The target is 7-carboxy-7-deazaguanine synthase from Mucispirillum.

Target sequence: MKINISEVFYSTQGEGKYIGTAQVFIRLSQCPFSCPYCDTDIQDKEYFKINNKQYNNPVSAEELSEIVLKEFGVGDNFHSYSITGGEPLIHYDFVKKLAYLLKNKSKAKLFLETSGLITKYFQELDNIFDIMSIDIKTHSEKVLKKLPVLLDVLSSLEHSDYYLKLLLPKENAKEIIDYTAQELNKYNIKNIIIQPVDSIIAKDTIDYLYNMYYSKNIEARIIPQTHKILAIP

Starting nanobody binder, numbered sequentially along its chain: QVQLQESGGGLVQAGGSLRLSCAASGITVSSNVLAWYRQTPGKQRERIAIILSSGSTNYVDSVKGRFTISRDDAKNTMYLQMNSLIPEDTAVYYCNLARLGDLDVDEFWGRGTQVTVSS

Modelled complex:
């Protein structure tokens, strides 16, 4: 199985619980979702580059693991490989094989970034990835109402250090906060990362979210995207 | 002890051809990642061709269609066929082998061979 790679690069994690962490990002092409906040280049390309070195697309998981290990090594100066995309879980068999190959040859951790909209693989992923950043998407009521399915699966996981990242828009923020606080409480999930869309959040919304989440014994942290502030990828 | 030995360099007229060889000892070429680099004075060493363990190859644009990387597993040797040479190809050429071990990546380098393309 071969897939197209959008980009591979060494940088600082600018989002979520592991903000500021040195990572090798492996961005897979393609996403089936049309999220309005998405600013990621996920287009198919004939090749991808690492430090001006060109590699042809598509690649197998074996080929990509060799490239990544040759170019970046085994974690001497970075914490983790971040498998991201588009939506990496549309390539689940590739992702699983790539993660296995890297894990067997590297001391770096495995980190997954995913939309949370594909839920059927999390039991297996829990045994593969050390860390999972899982979005709560809010761009439609229909999408948001899928949250209970996601939380049900996540509440049974035992091994990975997963965290939920809520992409909070200005519109309907309080309704989204109310709903997510209720659902997280139902599934006994005690932590949430709030990422304001466009890094903009009003003070009264901040006060509201802290009051709502803490009233349900949920620790909320507001973490904006820092790589946009630093003008890094 | 791992050693890589380049050969086949020298002086050639523009439009000519050379074939570089990199003989490996103490390690096999068949299961490893192999590459050719070149360096001109005052510039950084540039990777110009790579061959993955699968046999897949990649080239920098300046050599595509003119240079071909290959390996012969039975001879434990990597090659660079260089055709349609131009003066800008004048450089020291290095072979490189990357072994992807357990929790380690070892890189091995040859000593280099000079290629000089006269106009």
């Amino acid at each position: 199985m071969k897939i197209n790679i959008s980009e591979v690069f060494y940088s600082t994690q600018g989002e979520g619980k592991y903000i500021g962490t040195a990572q090798v990002f492996i961005r897979l092409s393609q996403c089936p979702f049309s999220c309005p906040y998405c600013d990621t280049d996920i287009q198919d390309k004939e090749y991808f580059k690492i430090n001006n070195k060109q590699y042809n697309n598509p690649v197998s998981a074996e080929e990509l693991s060799e490239i990544v290990l040759k170019e970046f090594g085994v974690g001497d100066n970075f914490h983790s490989y971040s498998i991201t995309g588009g939506e990496p879980l549309i390539h689940y068999d590739f992702v699983k094989k790539l993660a296995y190959l890297l894990k067997n040859k590297s001391k770096a951790k495995l980190f997954l970034e995913t939309s949370g909209l594909i839920t059927k693989y999390f039991q297996e992923l829990d045994n593969i990835f050390d860390i999972m950043s899982i979005d709560i998407k809010t761009h439609s009521e229909k999408v948001l109402k899928k949250l209970p399915v996601l939380l049900d699966v996540l509440s049974s996981l035992e091994h990975s250090d997963y965290y939920l990242k809520l992409l909070l828009p200005k519109e309907n923020a309080k309704e989204i906060i109310d709903y997510t606080a209720q659902e997280l409480n139902k599934y006994n999930i005690k932590n949430i990362i709030i990422q304001p869309v466009d890094s903009i959040i009003a003070k009264d919304t901040i006060d509201y979210l802290y009051n709502m989440y803490y009233s349900k014994n949920i620790e909320a942290r507001i973490i904006p995207q820092t790589h946009k502030i630093l003008a890094i990828p | 002890q791992v050693q890589l030995q380049e050969s086949g360099g020298g002086l050639v007229q523009a439009g000519g051809s050379l074939r570089l060889s990199c003989a490996a000892s103490g390690i096999t070429v068949s299961s490893n990642v192999l590459a050719w680099y070149r360096q001109t004075p005052g510039k950084q060493r540039e990777r110009i061709a790579i061959i993955l363990s699968s046999g897949s190859t990649n080239y920098v644009d300046s050599v595509k269609g003119r240079f071909t990387i290959s390996r012969d597993d039975a001879k434990n040797t990597m090659y660079l066929q260089m055709n349609s040479l131009i003066p800008e190809d004048t450089a020291v050429y290095y072979c490189n082998l990357a072994r992807l071990g357990d929790l380690d990546v070892d890189e091995f380098w040859g000593r280099g061979t000079q290629v000089t393309v006269s106009s």

Nothing here is measured experimentally; both structures and binding outcomes are computational predictions.

## Design 1

Does the binder mutation S56R confer improved recognition of the target?

Prediction: No, modelled recognition worsens greatly. In CDR2, S56 hydrogen-bonds to target E63. Arginine could in principle pair with that acid, but the variant has no reliable binding pose, suggesting that the long side chain fits poorly. The starting design remains the running best.

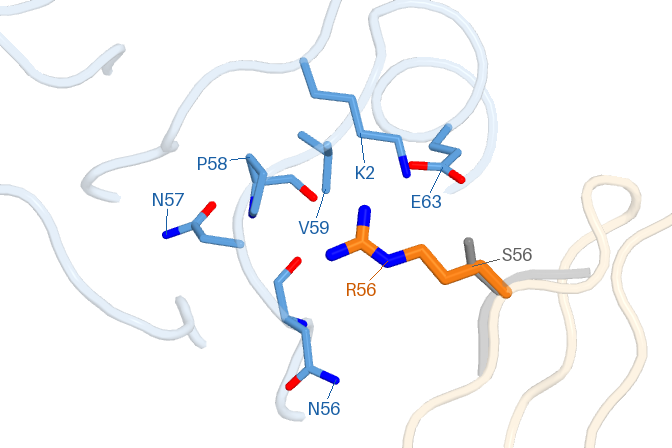
S56R is overlaid on the earlier pose near target N56, V59 and E63, with the old side chain gray, the new one orange and target residues blue. In every panel, a dashed line is a polar contact in that particular model; the text goes by what most predictions agree on, which may be fewer bonds.

## Design 2

True or false: the V33I, L103F variant would outperform the running best in binding the target.

Prediction: True, it is expected to outperform it. In CDR1, I33 rests against target E66 and K70, as valine does. In CDR3, F103 keeps the backbone hydrogen bond to target K105 and the contacts with S106 and K107, and adds packing against K105. Larger hydrophobic side chains may outweigh the loss of binder N96's hydrogen bond to target K70, though neither mutation can be credited alone. Both carry forward.

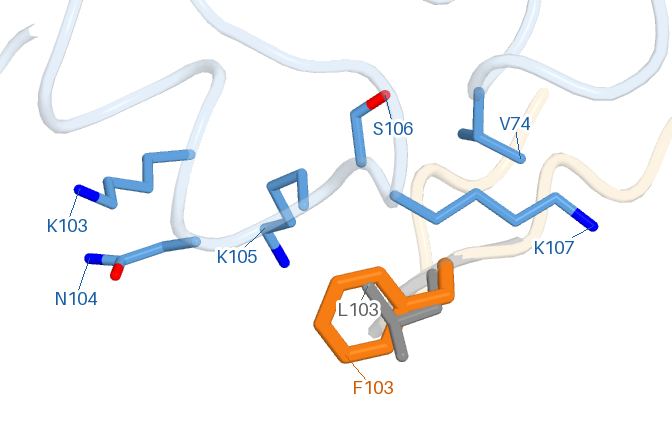
L103F is shown beside target K105, S106 and K107.

## Design 3

Is the effect of T57I with N58E on affinity positive, negative, or null?

Prediction: The computed effect is strongly negative. In CDR2, T57 only grazes target N56, whereas N58 lies against target Y55 and hydrogen-bonds to the N56 backbone. The variant cannot be placed with confidence. Glutamate lacks asparagine's hydrogen-bond donor, a possible cause, although T57I may contribute. Neither is kept.

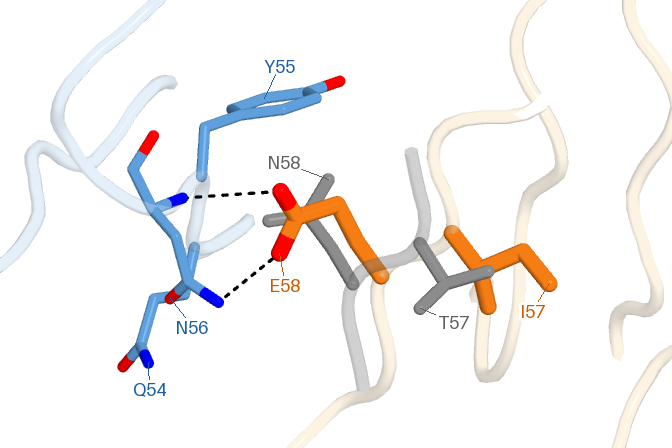
T57I and N58E are shown with target Q54, Y55 and N56.

## Design 4

Do L52K and S54Y together improve recognition of the target?

Prediction: No, modelled recognition is far worse. In CDR2, L52 contacts target E63 and I67, while S54 touches and hydrogen-bonds to E63. No dependable pose emerges for the variant. Lysine may spoil the hydrophobic contact, or tyrosine may be too bulky. Both are dropped.

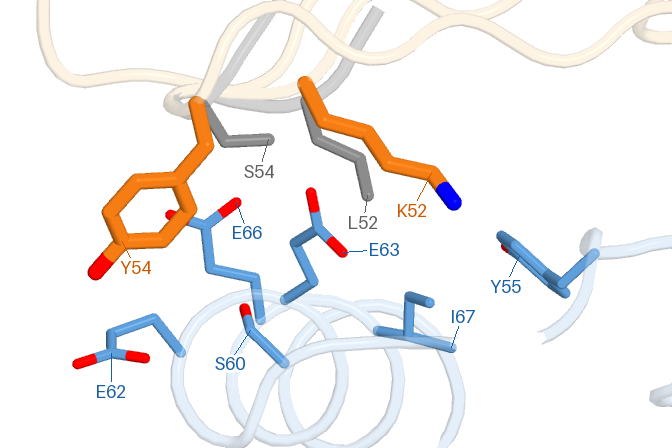
L52K and S54Y are overlaid on the earlier pose near target E63, E66 and I67.

## Design 5

True or false: the S53G variant would bind better than the running best.

Prediction: False, it is expected to underperform by a wide margin. S53 in CDR2 hydrogen-bonds to target E66 through both its backbone and its side chain. Glycine removes the hydroxyl and may loosen the loop, which could explain why the variant's placement is uncertain. S53 stays.

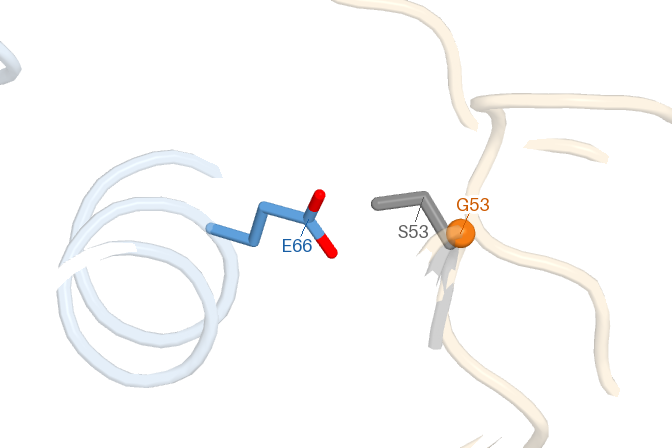
S53G is overlaid on the earlier pose beside target E66.

## Design 6

Is the effect of L100R with G101L on affinity positive, negative, or null?

Prediction: Sharply negative in the model. In CDR3, L100 sits against target E66 and L69, and G101 brushes target K105. The variant yields no trustworthy complex. Arginine brings charge to a partly hydrophobic patch near a lysine, and replacing glycine restricts the backbone; either could be responsible. Neither carries forward.

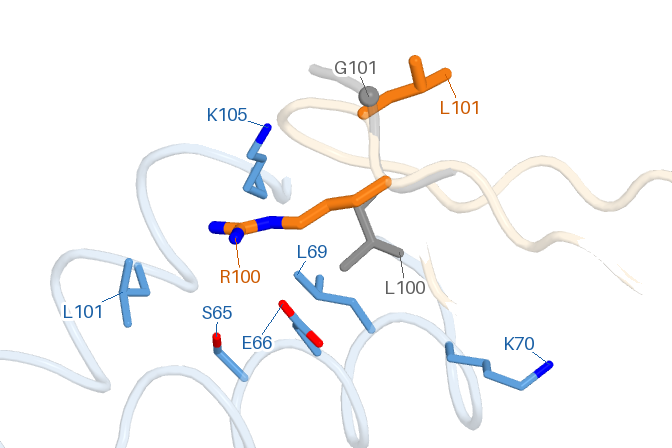
L100R and G101L are overlaid on the earlier pose near target E66, L69 and K105.

## Design 7

Does L52F confer improved recognition of the target?

Prediction: Yes, computed recognition improves. F52 in CDR2 retains leucine's contacts with target E63 and I67 and also reaches E66, so the ring plausibly covers this helix more fully. Elsewhere, the backbone of binder Y59 gains a hydrogen bond to target N56, and binder N96 regains its bond to target K70. In exchange, binder R47 loses its hydrogen bond to target Y55, and binder S54 loses its bond and packing with target E63. L52F joins the running best.

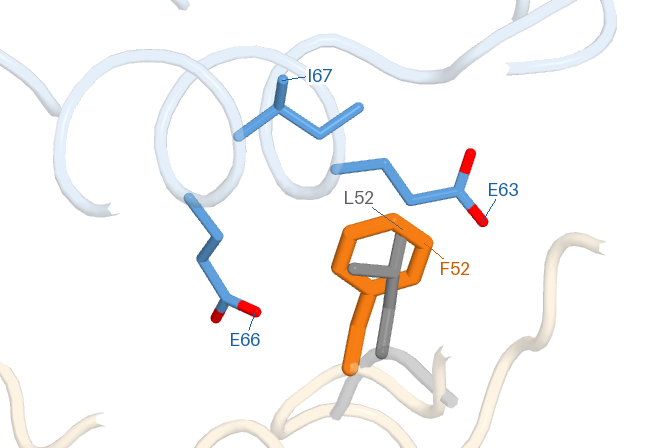
L52F is shown with target E63, E66 and I67.

## Design 8

True or false: the L100I, D102N variant would outperform the running best.

Prediction: True, it is predicted to bind better. In CDR3, I100 preserves the packing against target E66 and L69 and extends it to K105, while binder V105 gains contact with target L69. Binder position 102 only skims target K105 before and after. Isoleucine's shape may fit better, but removing the aspartate's charge could also matter. Both are kept.

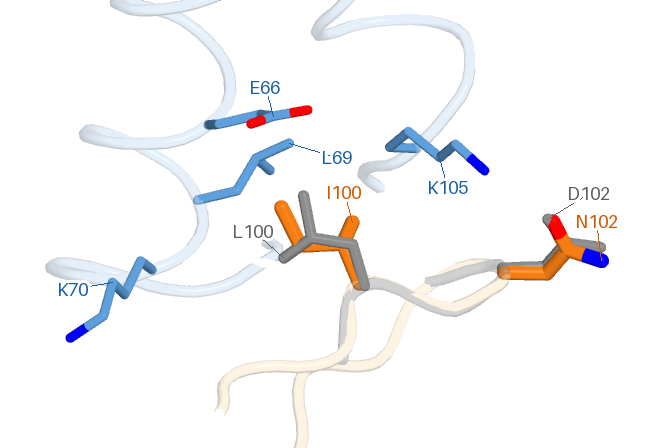
L100I and D102N are shown with target E66, L69 and K105.

## Design 9

Is the effect of N96R on affinity positive, negative, or null?

Prediction: The expected effect is strongly negative. N96 in CDR3 hydrogen-bonds to target K70, and with arginine there the binder has no reliable pose. A long, positive side chain probably crowds or repels that lysine. N96 stays.

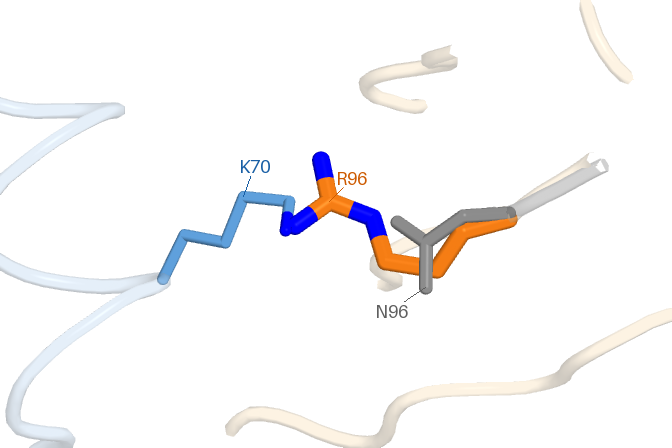
N96R is overlaid on the earlier pose beside target K70.

## Design 10

Do F52W and F103I together improve recognition of the target?

Prediction: No, modelled recognition worsens greatly. Binder F52 covers target E63, E66 and I67, while binder F103 lies along target K105, S106 and K107. The variant's contacts cannot be assigned confidently. Tryptophan may be too large, or isoleucine may cover too little surface. Both phenylalanines remain.

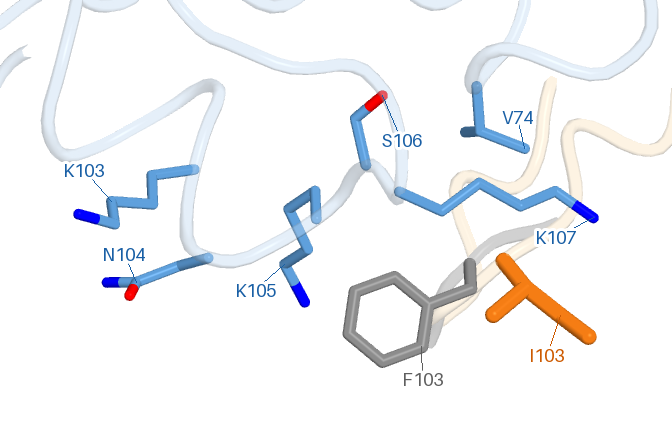
F103I is overlaid on the earlier pose near target K105, S106 and K107.

## Design 11

True or false: the N58G, N96R variant would bind better than the running best.

Prediction: False, its predicted binding falls far short. Binder N58 packs against target Y55 and N56 and bonds to the latter's backbone, while binder N96 bonds to target K70. The variant has no convincing pose. Since N96R is already very damaging alone, this result says little about glycine. Neither is kept.

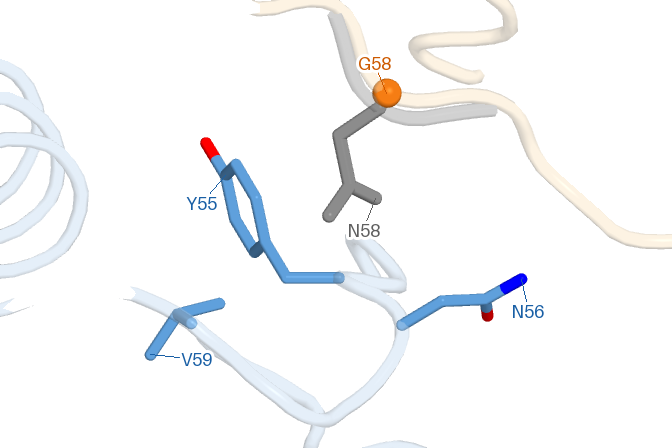
N58G is overlaid on the earlier pose near target Y55, N56 and V59.

## Design 12

Is the effect of I100S on affinity positive, negative, or null?

Prediction: The computed effect is large and negative. I100 in CDR3 nestles against target E66, L69 and K105, whereas serine leaves the binder's placement unresolved. A small polar side chain likely cannot replace that nonpolar packing. I100 stays.

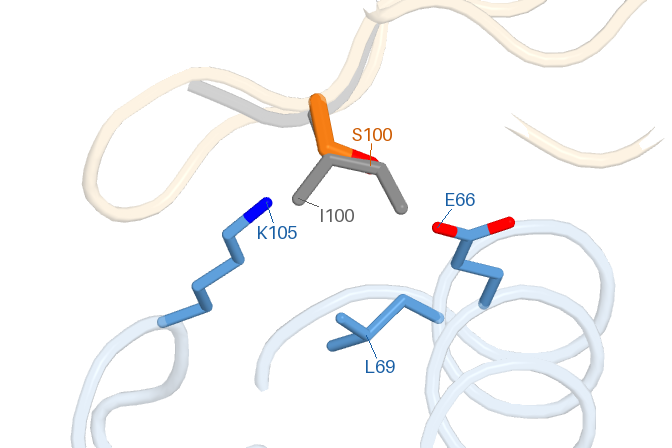
I100S is shown with target E66, L69 and K105.

## Design 13

Do S53K and G101R confer improved recognition of the target?

Prediction: No, predicted recognition is much worse. Binder S53 hydrogen-bonds to target E66, and binder G101 lightly touches target K105. No dependable complex emerges for the variant. Lysine may be too long to replace serine despite its complementary charge, and arginine may repel K105 or strain CDR3. Both are dropped.

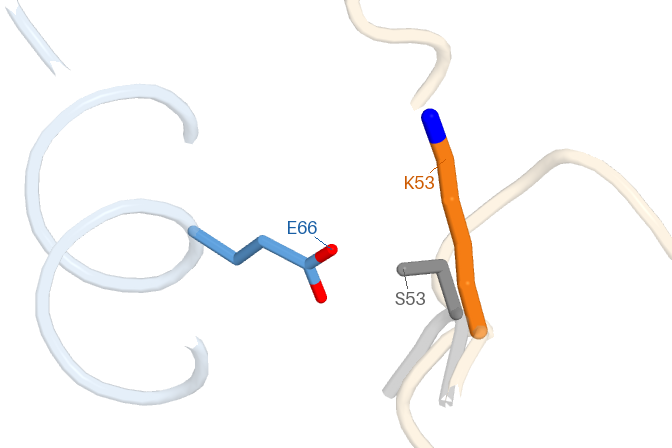
S53K is overlaid on the earlier pose beside target E66.

## Design 14

True or false: the N58K, V105I variant would outperform the running best.

Prediction: False, it is expected to underperform. In CDR2, K58 keeps the hydrogen bond to target N56's backbone, adds one to P58's backbone and forms a salt bridge with target E63. However, it trades packing against target Y55 and N56 for V59 and approaches the like-charged target K2. In CDR3, I105 retains contact with target L69 and adds V74. Repulsion and lost packing may outweigh the gains, though the mutations' effects cannot be separated. Neither is kept.

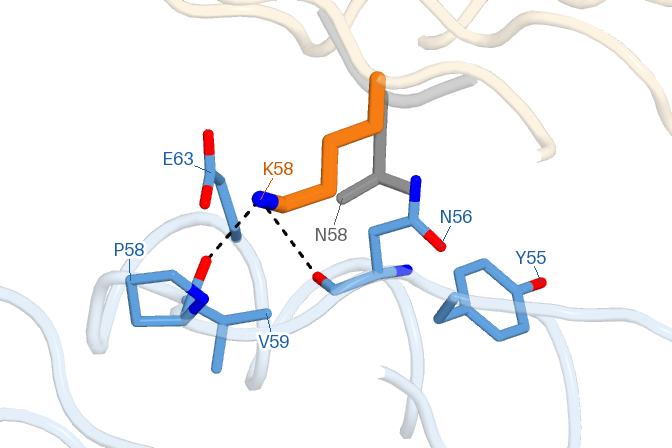
N58K is shown with target Y55, N56, P58, V59 and E63.

## What the predictions favor

The overall best is design 8, which carries V33I, L52F, L100I, D102N and L103F. It is predicted to bind far better than the starting nanobody, with a confidently modelled interface.

Its sequence: QVQLQESGGGLVQAGGSLRLSCAASGITVSSNILAWYRQTPGKQRERIAIIFSSGSTNYVDSVKGRFTISRDDAKNTMYLQMNSLIPEDTAVYYCNLARIGNFDVDEFWGRGTQVTVSS

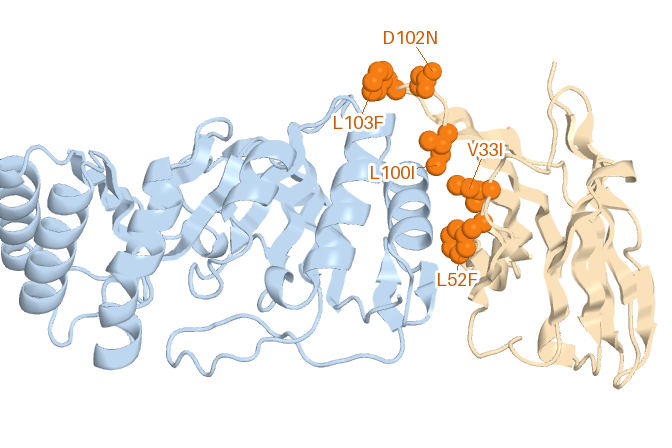
The whole final complex shows the target in pale blue and the binder in pale orange, with side chains that differ from the start as orange spheres.

The predictions favor hydrophobic coverage of the target helix spanning E63 to K70. The clearest evidence is for phenylalanine at binder position 52 and a substantial nonpolar residue, such as isoleucine, at 100. Binder I33 on that helix and F103 along target K105 to K107 are supported as a pair.

Polar partners complete the modelled interface. Binder S53 and S56 offer small hydroxyl side chains to target E66 and E63, respectively. Binder Y37 and N96 hydrogen-bond to target K70, which also forms a salt bridge with binder E107. Binder R47, N58, Y59 and D61 engage the target strand from Q54 to N56.

The predictions argue against glycine at binder position 53, serine at 100 and arginine at 56 or 96. Although the target helix carries acidic residues, every design that adds lysine or arginine fares worse, often with a second mutation that may share the blame. This site appears to reward close packing and compact hydrogen-bonding side chains more than added positive charge.